# Side-chain swaps in a minibinder against a bacterial universal stress protein

The target was a bacterial universal stress protein, or possibly one domain of it. The site comprised a strand near its C-terminus and the neighboring helices and loops. The binder was an 89-residue miniprotein.

Target sequence: MFKHILVPVDGSPTSMLAVNKAIGLAKAFGSAVTALYVLDPYPFTGVGADFAYGQAQYLSAATAEANAALEAVRQAMHEAQIEAQVLIGEGHAVHEGVVQAIEKTGADLVVMGSHGRRGLEKLMLGSVAQRVLSAVHIPVLVVRQ

Starting binder: DPDLRIRPGEVPNESLFFPPEDGDPAKIVEVLIYIPLDPGGVPYARLLIINRRYITDDVYAAALAVARVFAENDGRELDAKRVRVVDVN

Predicted starting complex, target first:
């Protein structure tokens, strides 16, 4: 039985499909859910006052985007009456933030979206999902559409 | 055997992956869960398992637990005798 489900989200409709699937599983298993938004805190290279100003403006905008995406998810999880939280994680790539969040939360299942494909091409795995699968040692449910 | 074929409209939207502790991508087990109706209206599951030789009892139990949740969304209890395992190389 899964005790804690981690759901990476990016504000897309595909990530909301993953959230809804995770909610259904959490109700059945009695699981807690953490929705995770991964942002890159240091996308720039360089030094100086202009770089520092650009970095501060970037972080302000990135944090606002993360909070907006997570607010929709928070409302869905609250309406479902499951034990849930949201988390802003940091990483240069999504899989780095996922690994850190698993360590922090003790998650035992990842539920994540992938871009939809049709026919037998659905068996192909997106690049983010491939990186997560290579980086984690817990089950991963990939949701497509 | 029609139970061993994957029809294009039957490829499910979800895949459950079990990565190995050693991180070897060649050892990842993938389970696809099909729950079609049979003529009697009793659901059954077809577990398409990729890399089945790396499956463990715990992996199989987890896959079955997820299959039961998917079946319950249709208002049906999954009968364990109606679970079919289909290998892909």
């Amino acid at each position: 039985m899964f005790k804690h489900i981690l759901v990476p989200v990016d504000g897309s409709p595909t990530s909301m499909l993953a959230v809804n699937k995770a909610i259904g599983l959490a109700k059945a298993f009695g699981s807690a859910v953490t929705a995770l938004y991964v942002l890159d805190p240091y996308p720039f290279t360089g030094v100086g006052a202009d770089f520092a100003y650009g970095q501060a403006q970037y972080l302000s905008a990135a944090t606002a985007e993360a909070n907006a995406a997570l607010e929709a998810v928070r409302q869905a999880m609250h309406e479902a009456q499951i034990e849930a939280q949201v988390l802003i994680g940091e990483g240069h790539a999504v899989h780095e933030g996922v690994v850190q969040a698993i360590e922090k939360t003790g998650a035992d299942l990842v539920v994540m979206g992938s871009h939809g494909r049709r026919g037998l091409e659905k068996l192909m795995l997106g690049s983010v999902a491939q990186r997560v699968l290579s980086a984690v040692h817990i089950p991963v449910l990939v949701v497509r559409q | 055997d029609p139970d061993l074929r994957i029809r294009p409209g039957e490829v499910p939207n979800e895949s459950l992956f079990f990565p190995p502790e050693d991180g070897d991508p060649a050892k990842i087990v993938e389970v696809l869960i099909y729950i079609p109706l049979d003529p009697g209206g009793v659901p059954y599951a077809r577990l398409l398992i990729i890399n089945r030789r790396y499956i463990t009892d715990d992996v199989y139990a987890a896959a079955l637990a997820v299959a039961r949740v998917f079946a319950e969304n249709d208002g049906r209890e999954l009968d364990a005798k109606r679970v079919r395992v289909v290998d892909v190389n």

All structures and binding effects described here were computed, not measured. Initially, the binder's first strand (residues 13–18) paired with the target's V140–R144 stretch, while its helix lay against target F2, K21, L25, A28 and F29. Each trial was built on and compared with the working design, the best so far, and swaps were carried forward only where stated.

## Trial 1: L32A, R76K

The predicted effect of L32A and R76K on binding was favorable. Shortening L32, in the binder's second strand, removed its contact with target L123; helix position 76 had no lasting contact either way. Elsewhere, binder P12 met target R144, N13 gained a backbone hydrogen bond to target Q145, and E14 reached target L141. The first strand may have settled more closely. Both swaps entered the working design.

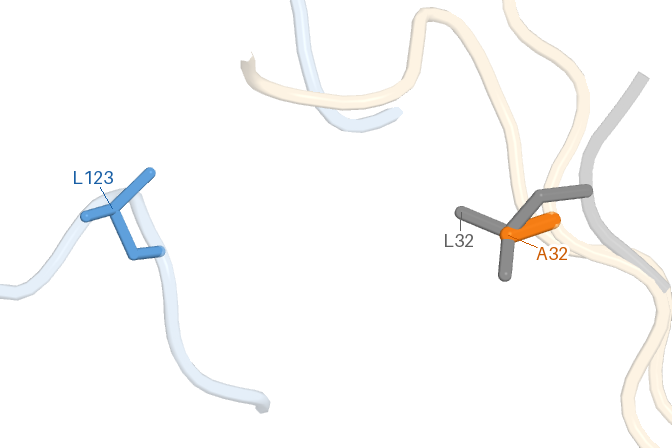
L32A near target L123, with the old side chain gray, the new one orange and target residues blue. Only one of the repeated predictions is pictured each time, with dashes for its possible hydrogen bonds; a bond that most other predictions lack is treated as absent in the text.

## Trial 2: L16M, F17M, F18V, E30W

The L16M/F17M/F18V/E30W variant was predicted to bind far worse, and no reliable pose emerged. Binder L16, F17 and F18 had covered target L141, the L125/L133/V142 patch and P139, respectively, while E30 had formed a salt bridge with target R144. Changing them together probably undermined the strand's support.

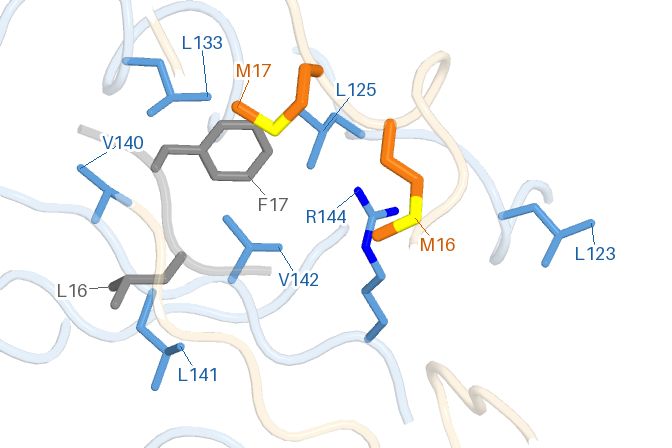
F17M and L16M laid onto the earlier pose, near target L125, L133, L141 and V142.

## Trial 3: E14D, L16S, F17L, F18H

E14D, L16S, F17L and F18H likely made a much looser binder, which the prediction could not place with confidence. All lay in the first strand. Serine and histidine put polar groups where hydrophobic side chains had met target L141 and P139, a plausible but unisolated cause.

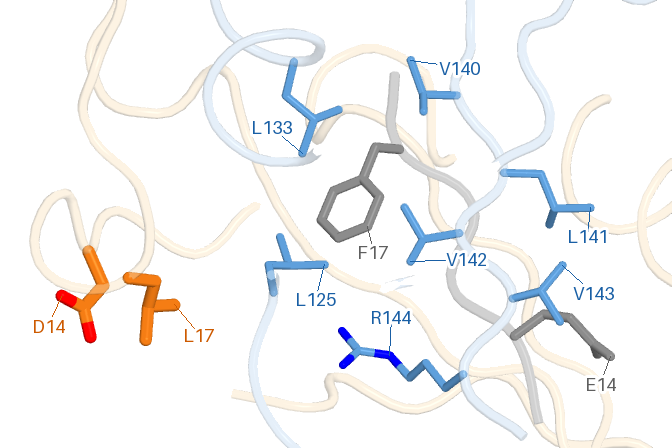
F17L and E14D laid onto the earlier pose, near target L125, L133 and V140–R144.

## Trial 4: N13D, A65L

The computed effect of N13D and A65L was strongly unfavorable. Binder D13 kept the backbone hydrogen bond to target R144 but lost that to Q145. The bulkier helix residue L65 touched target M1 as well as F29. Binder E14 left target L141, and the E30 salt bridge broke. Added charge or crowding at the helix may have disturbed the fit.

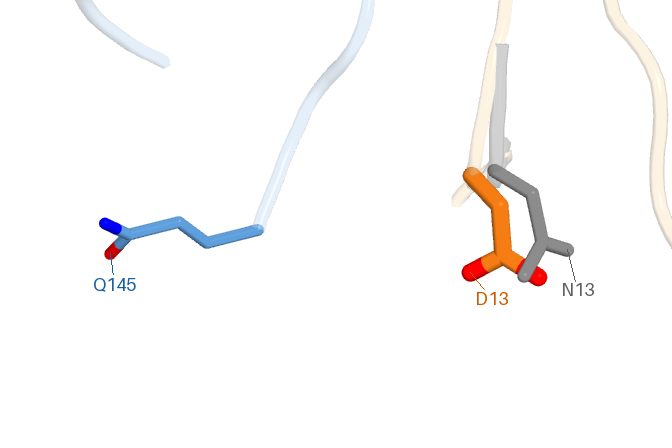
N13D near target Q145.

## Trial 5: V11E, I35L, V59E

The V11E/I35L/V59E variant probably bound better, according to the prediction. Binder loop position 11 gave up its contact with target L123, L35 only grazed target K21, and helix position 59 stayed clear of the target. Binder E14 also lost target L141. These contacts did not explain the gain. All three swaps were kept.

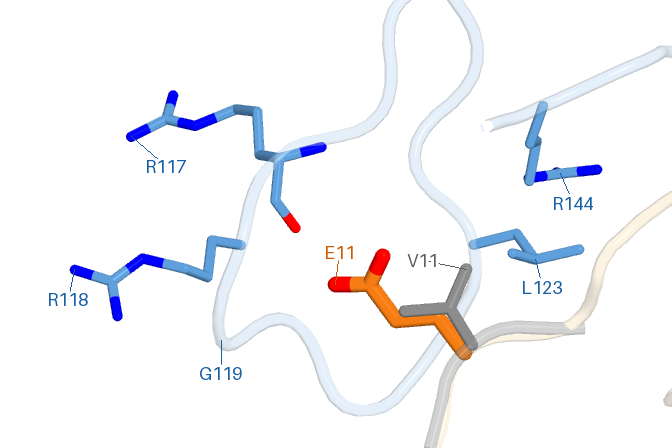
V11E near target R117, R118, L123 and R144.

## Trial 6: N13D, L16M, P19Y, E21P

N13D, L16M, P19Y and E21P were expected to loosen binding greatly. The pose shifted: binder Y19 left target I138 for L133, V140 and V142, roughly F17's former place, and P21 met target I138 and P139. Binder M16 spread across target K21, L141 and V143, while D13 and S15 lost their hydrogen bonds. The strand had apparently slipped into a poorer register.

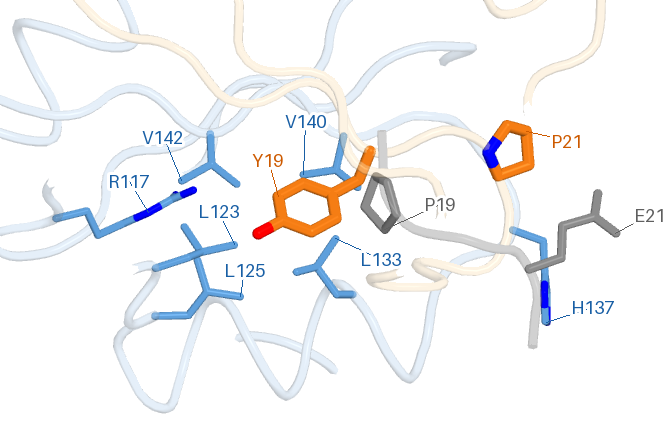
P19Y and E21P near target L133, H137, V140 and V142, with the old binder laid onto the new pose.

## Trial 7: F17K, I33P, F70L, L78F

The modelled effect of F17K, I33P, F70L and L78F was strongly unfavorable, and the binder docked differently. Charged K17 abandoned the hydrophobic patch and the backbone bond to target V140, while helix residue L70 lost target L25. Positions 33 and 78 made no lasting contact, although proline could have disrupted the binder's second strand.

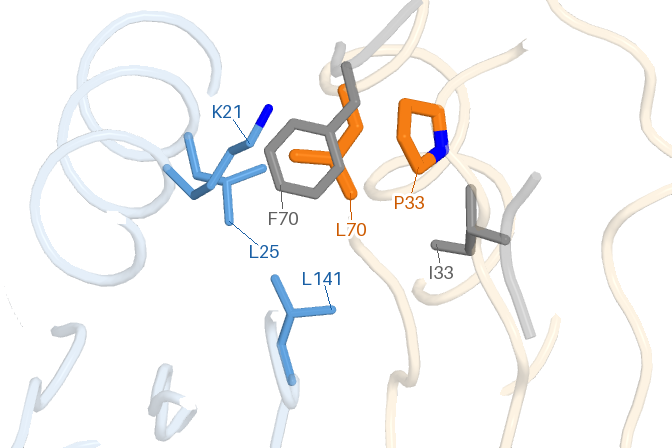
F70L and I33P with target K21, L25 and L141.

## Trial 8: E14R, L16V, L35E, V66A

The E14R/L16V/L35E/V66A variant was predicted to bind much more weakly. At binder position 14, a salt bridge to target K21 gave way to neighboring positive charges. The smaller V16 and A66 only brushed target L141 and L25/F29, respectively, and E35 lost a faint contact. Repulsion and thinner packing probably both contributed.

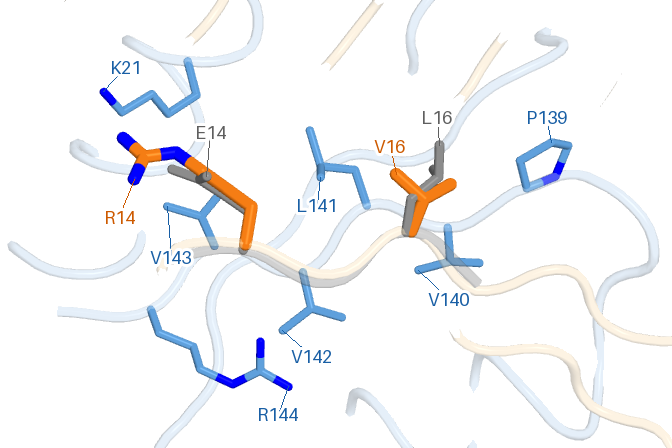
E14R and L16V near target K21, L141 and V143.

## Trial 9: S15M, F17L, L35Y, F70Q

S15M, F17L, L35Y and F70Q likely produced a far looser binder. Binder M15 retained its backbone pairing but lost serine's hydrogen bond to target R144. L17 no longer reached target V142, and Y35 made no lasting contact. Polar Q70 kept only target L25, losing K21 and the hydrophobic L141. The losses could not be weighed separately.

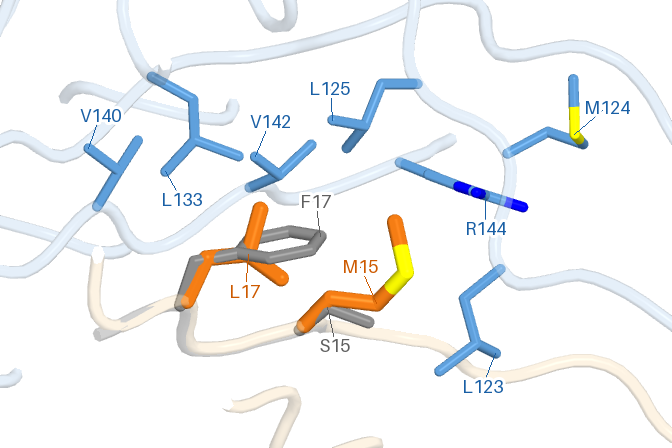
F17L and S15M near target L125, L133, V142 and R144.

## Trial 10: E11L, P12L, P20A

The predicted effect of the loop swaps E11L, P12L and P20A was unfavorable. Contacts hardly changed: binder position 11 stayed free, 12 still met target R144, and 20 still grazed target H137. Removing prolines may have made the loops flanking the strand too flexible.

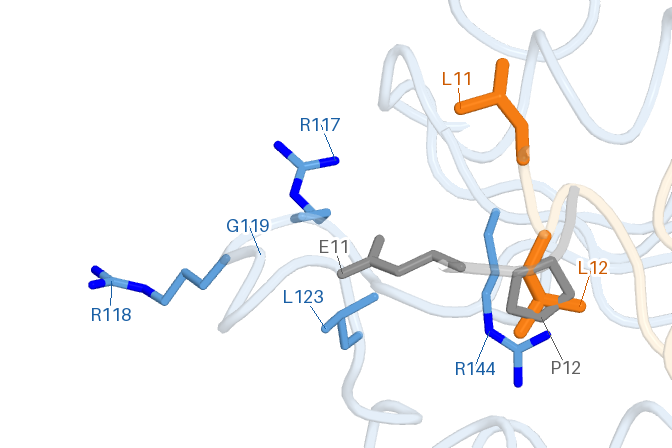
P12L and E11L near target R117, L123 and R144.

## Trial 11: P12I, E21S, A61L

The P12I/E21S/A61L variant probably bound worse, as modelled. Binder I12 lost proline's contact with target R144, a possible cause. Loop residue S21 and helix residue L61 remained marginal, near target H137 and M1, respectively, while binder A62 gained contact with M1.

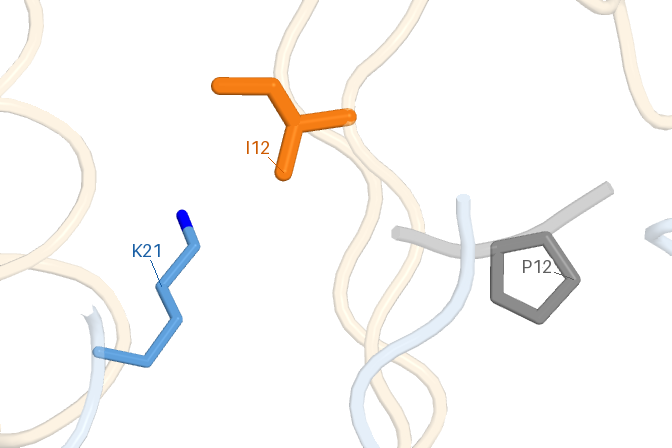
P12I with target K21, the old binder laid onto the new pose.

## Trial 12: G40D, P43L, F70L, D74R

G40D, P43L, F70L and D74R were expected to tighten binding. Only position 70 touched the target, where leucine kept L141 but released K21 and L25. Binder E14 regained target L141, and V66 exchanged target L25 for F2. The helix may have reseated, or the other swaps may have helped the fold. All four joined the working design.

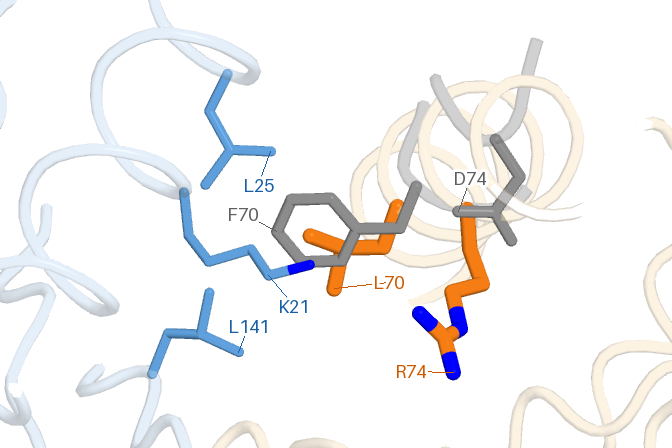
F70L and D74R with target K21, L25 and L141.

## Trial 13: S15N, P19N

The computed effect of S15N and P19N was strongly unfavorable. Binder N15 lost the hydrogen bond to target R144. N19 traded proline's nonpolar contacts with target V136 and I138 for hydrogen bonds to the backbone of L133 and V136, and binder L70 left target L141. The new polar bonds apparently did not compensate.

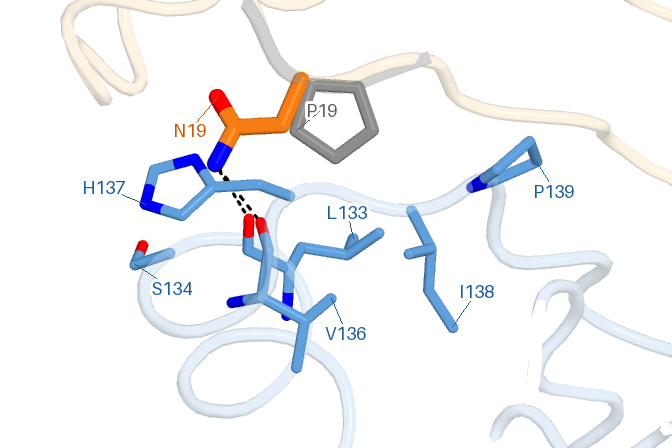
P19N near target L133, V136 and I138.

## Trial 14: P19A, E30L, A65N, L70W

The P19A/E30L/A65N/L70W variant was predicted to bind far worse. Binder A19 moved from target V136 and I138 to L133 and H137, and L30 could not form the salt bridge. N65 stayed on target F29, while bulky W70 exchanged target L141 for K21. Binder E11 paired with target K122, but P12 and N13 lost R144, suggesting a broadly disturbed fit.

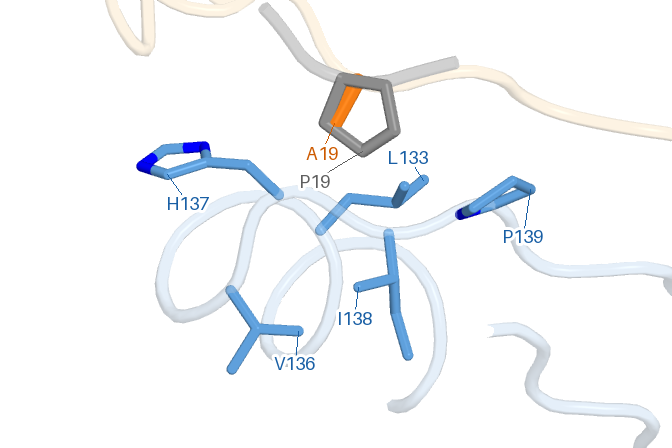
P19A near target L133, V136, H137 and I138.

## Trial 15: P12A, F17Y, A61I, A62V

P12A, F17Y, A61I and A62V likely left binding neither tighter nor looser. Binder Y17 preserved phenylalanine's contacts, consistent with its similar ring. A12 only skimmed target R144 and I61 lost a faint contact, whereas helix residue V62 settled against target M1 and F2.

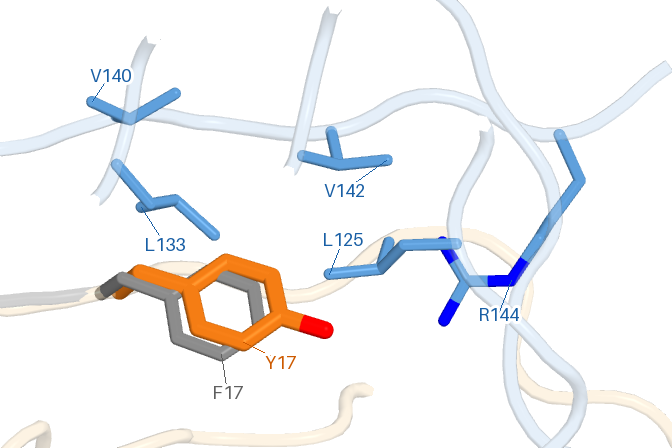
F17Y near target L125, L133 and V142.

## Trial 16: E11V, E30R, D58E

The predicted effect of E11V, E30R and D58E was essentially null. Binder V11 took over P12's contact with target R144, and helix position 58 remained off the interface. R30 gave up the salt bridge to R144, suggesting that this pair was dispensable.

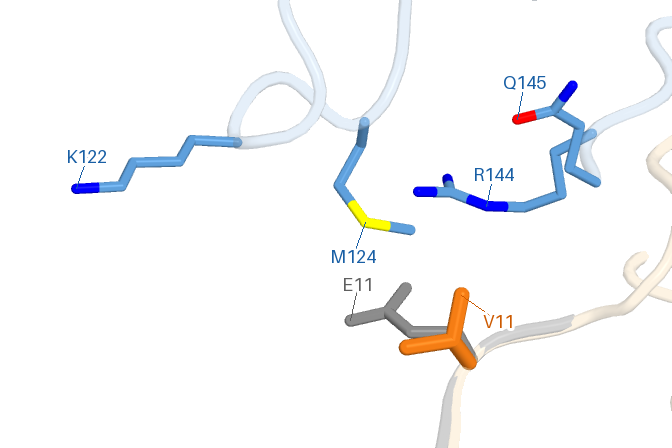
E11V near target K122, R144 and Q145.

## Trial 17: E11V, E14Q, A61E

The E11V/E14Q/A61E variant was predicted to bind about equally. Neutral Q14 kept target V143 but lost L141 and the K21 salt bridge, which thus seemed inessential. Binder V11 met target M124, P12 left target R144, and E61 remained peripheral.

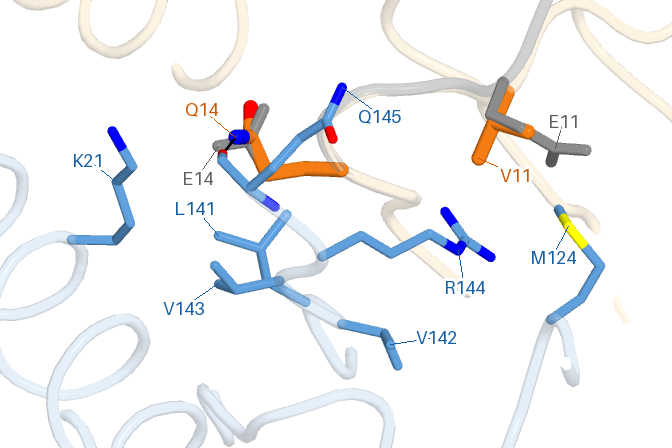
E14Q and E11V near target K21, M124 and V143.

## Trial 18: E14D, F17Y, E30D, E77D

E14D, F17Y, E30D and E77D were expected to leave binding about the same. Binder D14 retained the salt bridge to target K21, and Y17 added a hydrogen bond to target R144. The shorter D30 lost its salt bridge, and helix residue D77 its faint contact with K21. Gains and losses may have balanced.

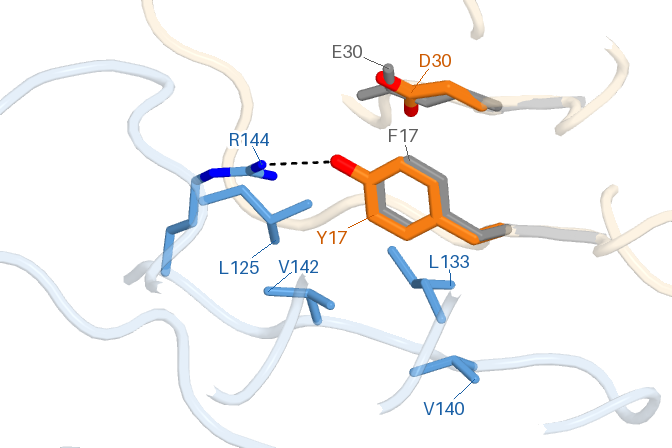
F17Y and E30D near target L133, V142 and R144.

## Trial 19: E14M, F17L, V66L

The modelled effect of E14M, F17L and V66L was negligible. Binder M14 lay against target K21, L141 and V143, while E77 took up the salt bridge. L17 lost target V142, and L66 exchanged target F29 for L25. Binder P19 and I28 gained target L133, perhaps compensating. F17L alone therefore seemed unlikely to explain trials 3 and 9.

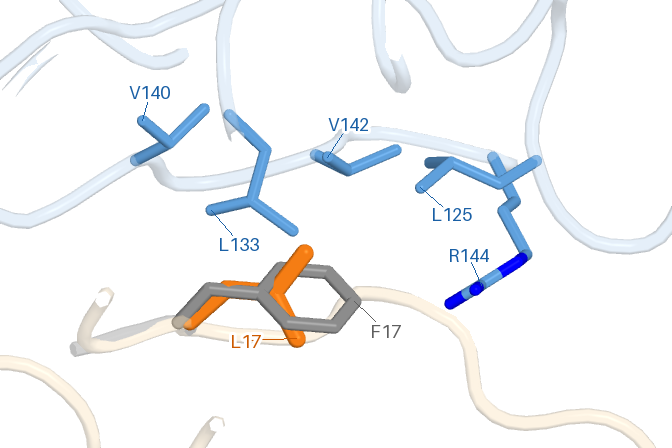
F17L near target L125, L133 and V142.

## The final design and the target's preferences

The best design combined the swaps of trials 1, 5 and 12. It was predicted to bind far better than the start, with a confidently modelled interface.

Final binder: DPDLRIRPGEEPNESLFFPPEDGDPAKIVEVAIYLPLDPDGVLYARLLIINRRYITDDEYAAALAVARVLAENRGKELDAKRVRVVDVN

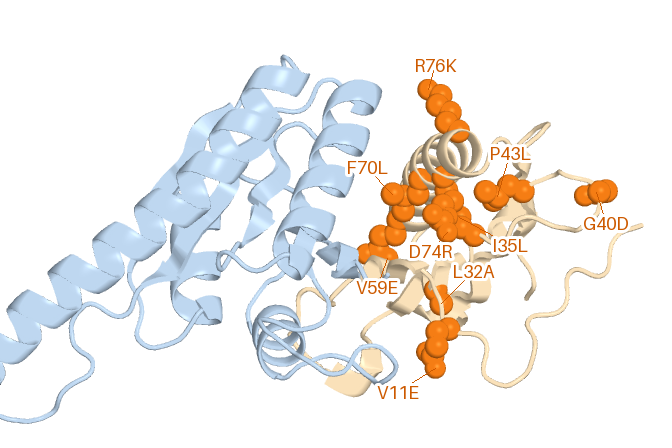
The final complex, with the target pale blue, the binder pale orange and side chains changed from the start as orange spheres.

Because swaps came in groups, preferences at single positions were inferred. The predictions favored keeping binder residues 13–18 paired in register with the target's strand. That arrangement used N13, a small hydrogen-bonding S15 toward target R144, and hydrophobic L16 and F18 over target L141 and P139. Position 17 suited phenylalanine, tyrosine or, in one setting, leucine against target L125 and L133. Every variant that replaced P19, beside target V136 and I138, fared far worse.

On the helix, the predictions favored a small A65 against target F29 and aliphatic residues at 66, 69 and 70 over target F2, L25, A28, F29 and L141. The salt bridges from binder positions 14 and 30 appeared optional. Choices to avoid, each seen only in variants with poorer predicted binding, were aspartate at 13, positive charge at 14 or 17, larger residues at 15 or 65, smaller ones at 16 or 66, and glutamine or tryptophan at 70.